Q: An arginine on the target, 8-oxo-dGTP diphosphatase, hydrogen-bonds to the backbone of a 64-residue minibinder while hydrophobic side chains lean against it. What does this site want?

Target: MEKKHLHIAAGIIRNTQHEIFITQRHADAHMGGVWEFPGGKVEQEETPEQALIRELQEEIGITVIHYDLVKTVEHDFPDRLITLYFFLVDEWENEPFGKEGQLSRWVLQKDLIADEFPPANRSIVALLTA

Starting binder: MAEEARRIFFELFEADRQGREPSPELTREIREAYEFLARKPDLTYFQIQMFIALGPYLRKIAAQ

Here is the predicted structure of the unmutated complex.
């Protein structure tokens, strides 16, 4: 009856050298990977900020200290609305790593390549490299 | 079908990176994968990324 509304929080983890931490879903058997910003679904009774903090601890093992919302992107489909919240995270504790076994790397912000990311992430990559 | 949707997404992703149009066969597969994901009651984070990639492509070719 009602259209589902999915909310996604993603973290742009940037250090003082302006490098951004990105992850790659590891190819299982037959597929290469695609780079992405760590994050996940906002669960029931959670805010996007709470989801960001939870997902970053779960996926890359950091405790977020400071974040700013820098971009919101909406995708409207016949049967669901999807909203992505991109947060700049520039202060945290612990070293980030692929805690779920994913590949990871630090890349200079200016060296991000939009075509290495899914379409959902390309507008934020364009913003970051402008 | 979930495995197939992932393969189809990757093939679209690679064609796009290379500046190439998907084949007519891949285009049919993209439509099937999109419809599969659209009917799922719950999507994983990666499946949401796939859905967002497939939908706009289908809208683009329908408008031509």
């Amino acid at each position: 009856m009602e259209k589902k509304h999915l909310h996604i929080a993603a973290g742009i983890i940037r250090n003082t050298q302006h490098e951004i931490f990105i992850t790659q879903r590891h190819a299982d058997a037959h597929m290469g990977g695609v780079w992405e910003f760590p994050g996940g679904k906002v669960e029931q009774e959670e805010t996007p900020e709470q989801a960001l903090i939870r997902e970053l601890q779960e996926e890359i093992g950091i405790t977020v200290i400071h974040y700013d919302l820098v971009k919101t992107v909406e995708h409207d489909f016949p049967d669901r609305l999807i909203t992505l919240y991109f947060f700049l995270v520039d202060e945290w504790e612990n070293e980030p790593f692929g805690k779920e076994g994913q590949l990871s790397r630090w890349v200079l912000q200016k060296d991000l390549i939009a075509d290495e990311f899914p379409p959902a992430n390309r507008s934020i990559v364009a913003l970051l490299t402008a | 079908m979930a495995e197939e949707a992932r393969r189809i997404f990757f093939e679209l992703f690679e064609a796009d990176r290379q500046g190439r149009e998907p084949s007519p066969e891949l285009t049919r597969e993209i439509r099937e994968a999109y419809e599969f994901l659209a009917r799922k009651p719950d999507l994983t984070y990666f499946q949401i990324q796939m859905f967002i990639a497939l939908g706009p492509y289908l809208r683009k070719i329908a408008a031509q």

A: Each design tests that against the incumbent, the best so far. All structures and outcomes come from comparing computed models, not from measurements.

Q: Binder R17 touches target D115; binder Y45 contacts target I8, G39 and G40 and hydrogen-bonds to F37's backbone. With R to F at position 17 and Y to F at position 45, is the complex more or less stable?

A: Far less stable, the prediction says, with no reliable placement. Losing the tyrosine hydroxyl or the charge beside target D115 could be responsible.

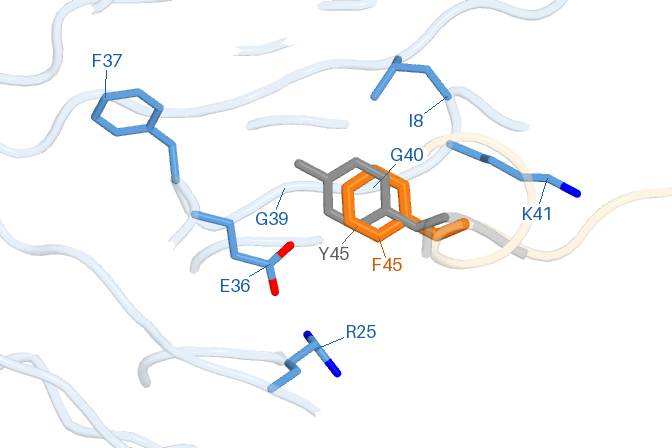
Y to F at position 45 (old gray, new orange), near target I8 and F37 (blue). These views use one predicted model apiece and draw its polar contacts as dashes; only those that persist from model to model count as bonds in the text.

Q: Binder I48 meets target L6, I8, K41 and I82. Would I to V at position 48 make the binder better?

A: Probably, yes; this becomes the incumbent. Valine keeps only target I8 and I82, while binder L37 gains a backbone hydrogen bond to target R80. Less bulk may let the binder settle closer.

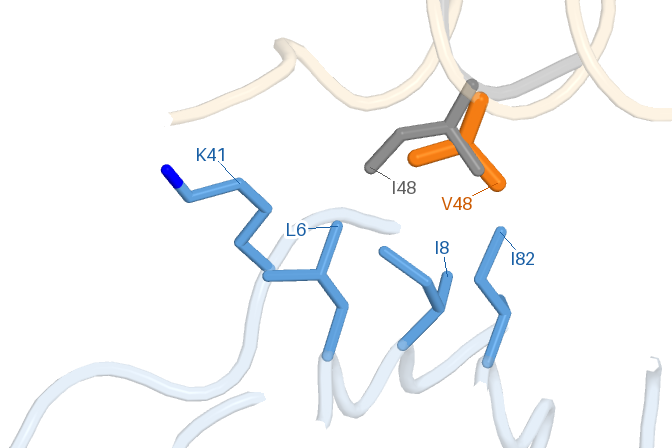
I to V at position 48, near target I8 and I82.

Q: Binder K40's backbone bonds to target R80; binder Q49 touches target P118 and hydrogen-bonds to N121. Would K to Q at position 40 with Q to F at position 49 hold more firmly?

A: Yes, far more firmly as modelled, and both carry forward. Q40 keeps the bond, while F49 reaches target L84, P118, A120 and N121, probably filling a largely nonpolar pocket.

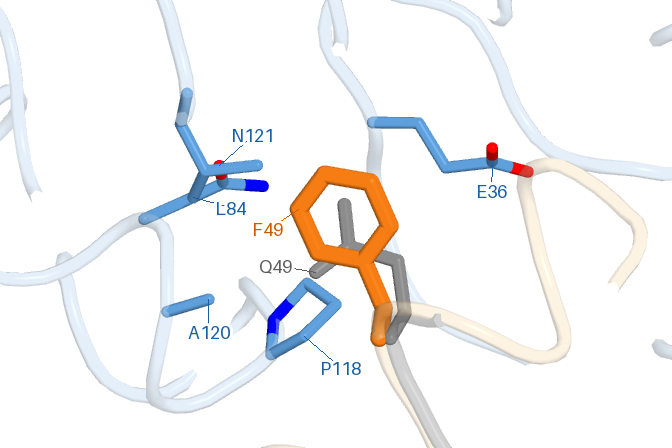
Q to F at position 49, near target L84, P118 and N121.

Q: Does reversing Q to K at position 40, at that same backbone bond, alter stability?

A: Predicted stability is about equal, so Q40 stays. The bond survives either side chain, which points to F49 for the previous gain.

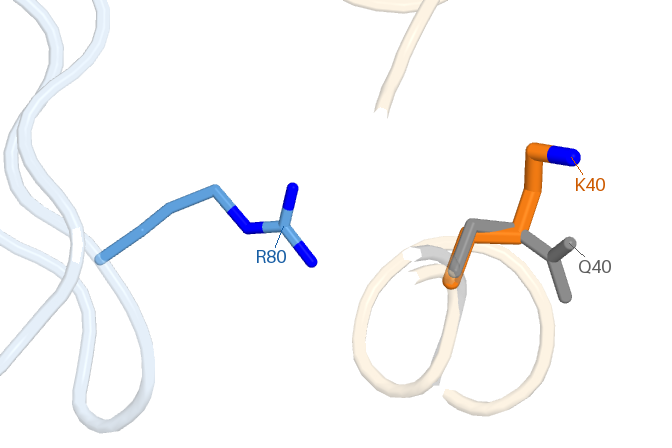
Q to K at position 40, beside target R80.

Q: Binder A53 rests on target P119. Would A to I at position 53 help?

A: Probably not; it looks far worse. Isoleucine still touches P119, but binder F46 loses target R25 and E36, suggesting that the bulk displaces the helix.

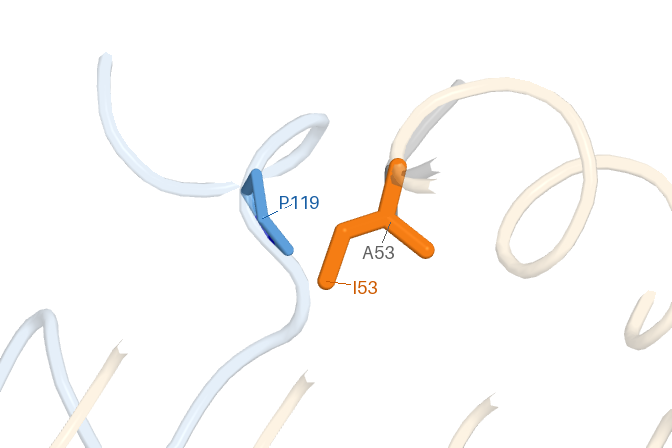
A to I at position 53, beside target P119.

Q: Binder loop residue L43 lies against target R80, its backbone bonded to K41. Would L to S at position 43 tighten the hold?

A: No, the expected hold is far weaker, with no dependable bound arrangement. Serine may be too small to brace the loop.

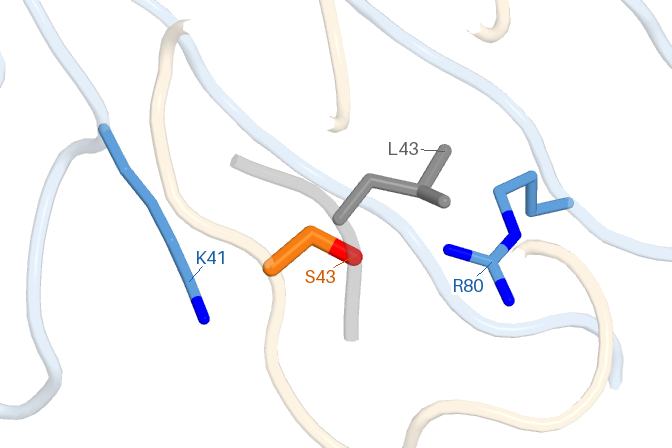
L to S at position 43, near target K41 and R80.

Q: Binder R6 salt-bridges target D28 and touches M31; binder D16 pairs with target R122. How stable is the complex with R to K at position 6 and D to F at position 16?

A: About equally stable in the model; neither is kept. K6 retains both partners, close to positive target R25. F16 touches target P119, perhaps offsetting its lost salt bridge.

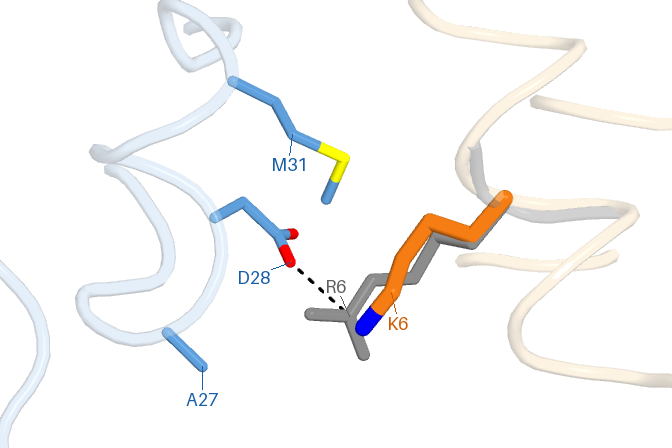
R to K at position 6, near target D28 and M31.

Q: Binder D42 salt-bridges target K41, and binder V48 touches target I8 and I82. Would D to W at position 42 with V to I at position 48 be better?

A: Probably not; it looks far worse and finds no convincing fit. Isoleucine has already fared worse than valine, and replacing a salt bridge with a bulky ring may compound that.

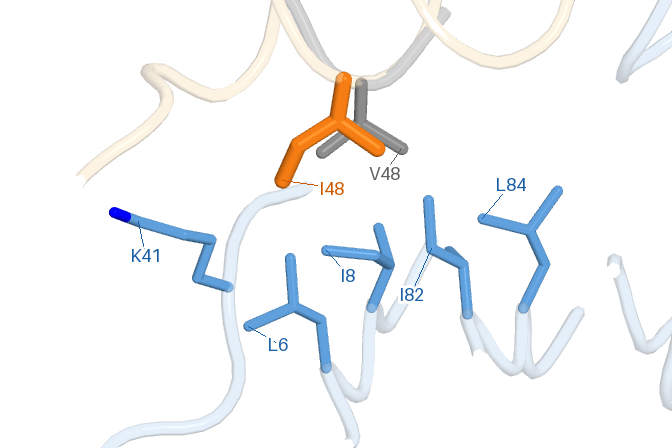
V to I at position 48, near target I8 and I82.

Q: Binder F10 covers target D28, M31, G33 and V34, and binder Y45 still bonds to target F37. Would F to M at position 10 with Y to M at position 45 grip harder?

A: No, the predicted grip is far weaker. M10 keeps only target M31 and V34. M45 touches target I8, G40 and K41 without the hydrogen bond, and binder D42 loses its salt bridge. Either missing ring could matter.

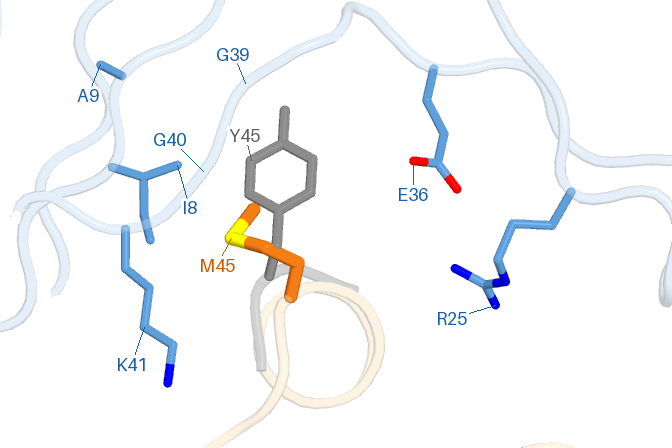
Y to M at position 45, near target I8, G40 and K41.

Q: Binder P56, in the third helix, touches target F77. Is the complex more or less stable with P to L at position 56?

A: More stable, as computed, making a new incumbent. Leucine spans target H75 and F77, and binder R59 gains a hydrogen bond to target D76's backbone. Longer reach and a more regular helix may both contribute.

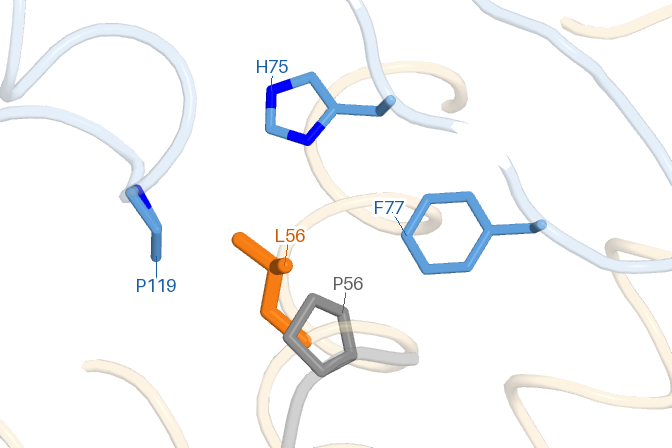
P to L at position 56, near target H75 and F77.

Q: Binder L37's backbone bonds to target R80, and binder F49 occupies the pocket by target L84. Would L to P at position 37 with F to P at position 49 improve things?

A: Probably not; it looks far worse. P37 keeps the bond, but P49 touches only target P118. The pocket likely empties, and either proline could distort its helix.

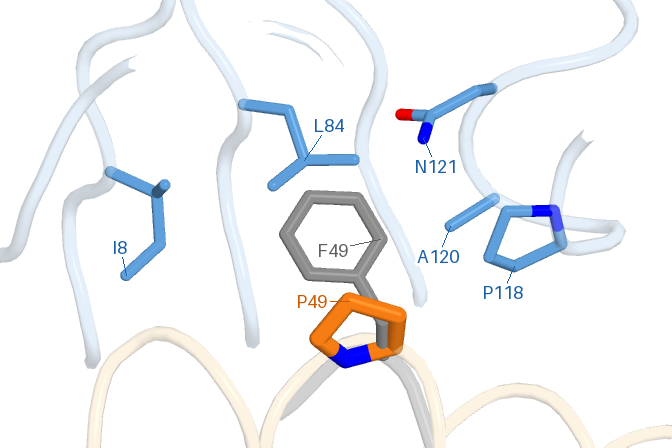
F to P at position 49, near target L84 and P118.

Q: Binder R6 contacts target D28 and M31 but sits near like-charged R25. Would R to E at position 6 hold more firmly?

A: No, about as firmly by prediction, so R6 stays. Glutamate pairs with target R25 instead, apparently trading one salt bridge for another.

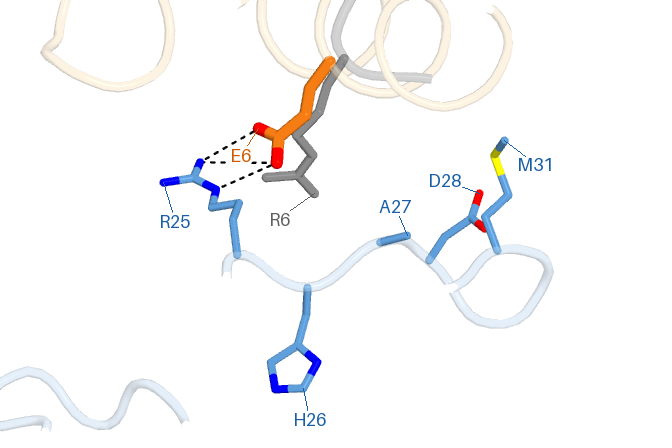
R to E at position 6, near target R25 and D28.

Q: Binder A38 touches target D79 and bonds through its backbone to R80; binder Q47 has no regular partner. Do A to R at position 38 and Q to E at position 47 change stability?

A: Modelled stability is similar; neither is kept. R38 adds a salt bridge to target D79 and E47 stays unengaged. Binder R6 loses its bridge to target D28, possibly cancelling the benefit.

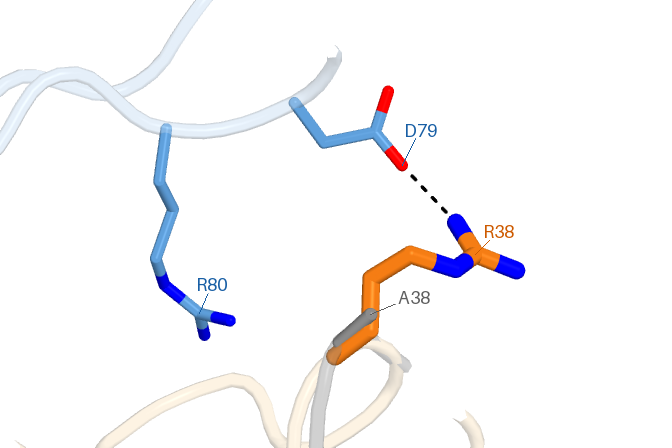
A to R at position 38, near target D79 and R80.

Q: Binder F13 lies across target V34, D115, E116 and F117. Would F to H at position 13 be an improvement?

A: Probably not; it looks unchanged, and F13 remains. Histidine keeps target V34 and hydrogen-bonds to D115's backbone, which may compensate for reduced packing.

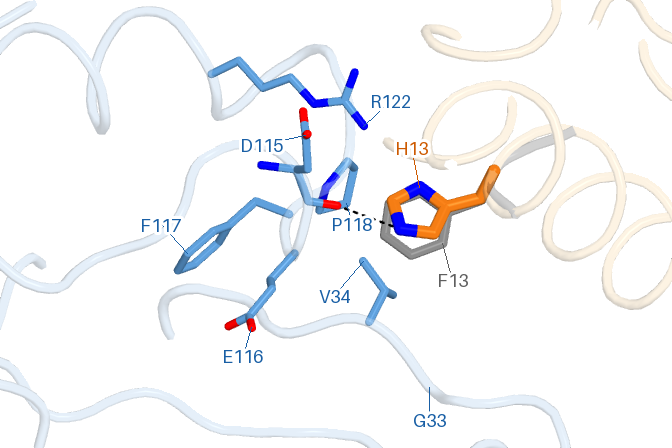
F to H at position 13, near target V34 and D115.

Q: Would L to Y at position 43, where leucine meets target K41 and R80, strengthen the hold?

A: No, the expected hold is similar, so leucine stays. Tyrosine keeps those contacts, reaches target L6 and hydrogen-bonds to R80. Given serine's result, sufficient bulk seems to be what counts.

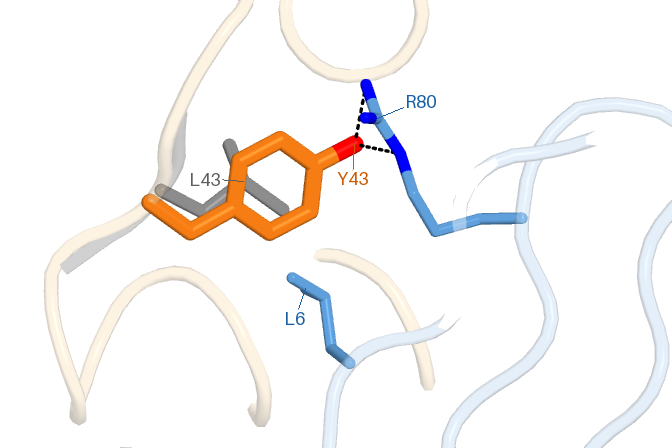
L to Y at position 43, near target L6 and R80.

Q: Binder F9 grazes target V34 and P118; binder F51 presses on target F77, R80 and I82. With F to L at position 9 and F to L at position 51, is the complex more or less stable?

A: Less stable, in the prediction. L9 has no lasting contact, and L51 retains only target R80. The packing lost at 51 is a plausible cause, though neither mutation is tested alone.

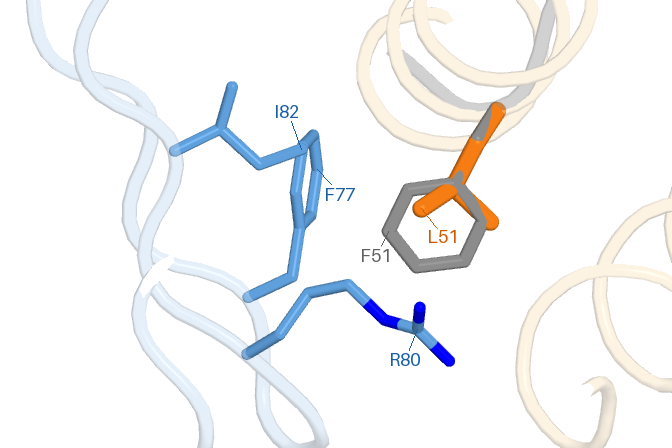
F to L at position 51, near target F77, R80 and I82.

Q: Would F to Y at position 9 make more of that glancing contact?

A: Probably not; the design looks unchanged, and F9 stays. Tyrosine also just brushes target V34 and P118, so its hydroxyl apparently adds little.

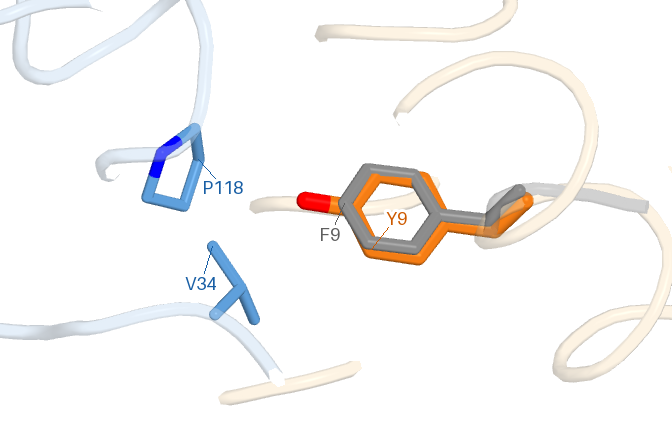
F to Y at position 9, near target V34 and P118.

Q: Binder F46 touches target R25 and V34. Would F to Q at position 46 hold more firmly?

A: No, about as firmly in the model, so the incumbent stands. Glutamine keeps only target R25, suggesting this ring is dispensable.

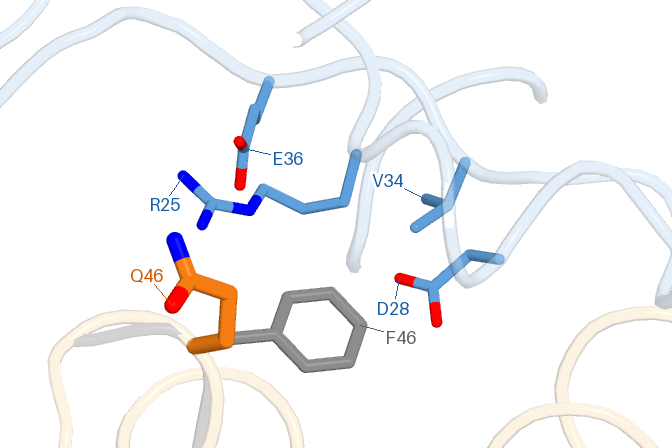
F to Q at position 46, near target R25 and V34.

Q: Which design is best overall?

A: The one carrying Q40, V48, F49 and L56, predicted to be far better than the start, with a confidently modelled interface: MAEEARRIFFELFEADRQGREPSPELTREIREAYEFLARQPDLTYFQVFMFIALGLYLRKIAAQ

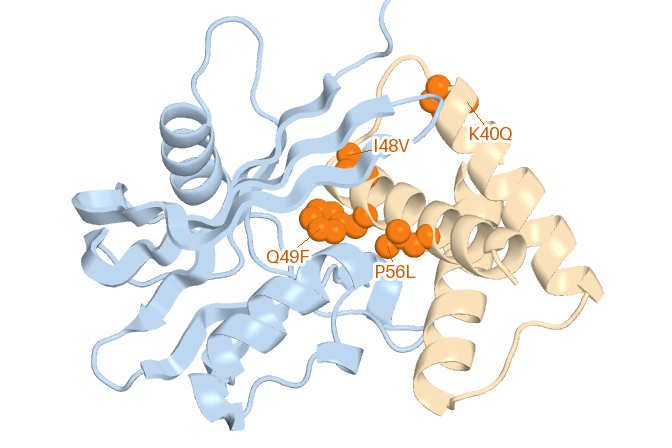
The final complex, target pale blue and binder pale orange, with side chains that differ from the start as orange spheres.

Q: So what does this target want from a binder?

A: The predictions favor a third helix with carefully sized hydrophobic side chains: phenylalanine at 49 against target L84 and P118, valine at 48 against I8 and I82, little alanine at 53 against P119, and leucine at 56 over H75 and F77. They also favor a large residue at binder 43, beside the backbone bonds to target R80. Binder F10, R17, D42, Y45 and F51 look worth keeping, though that evidence comes from paired mutations. Positions 6, 13, 40 and 46 tolerate the substitutions tried. Avoid bulk at 53, serine at 43, and probably new prolines in the contacting helices.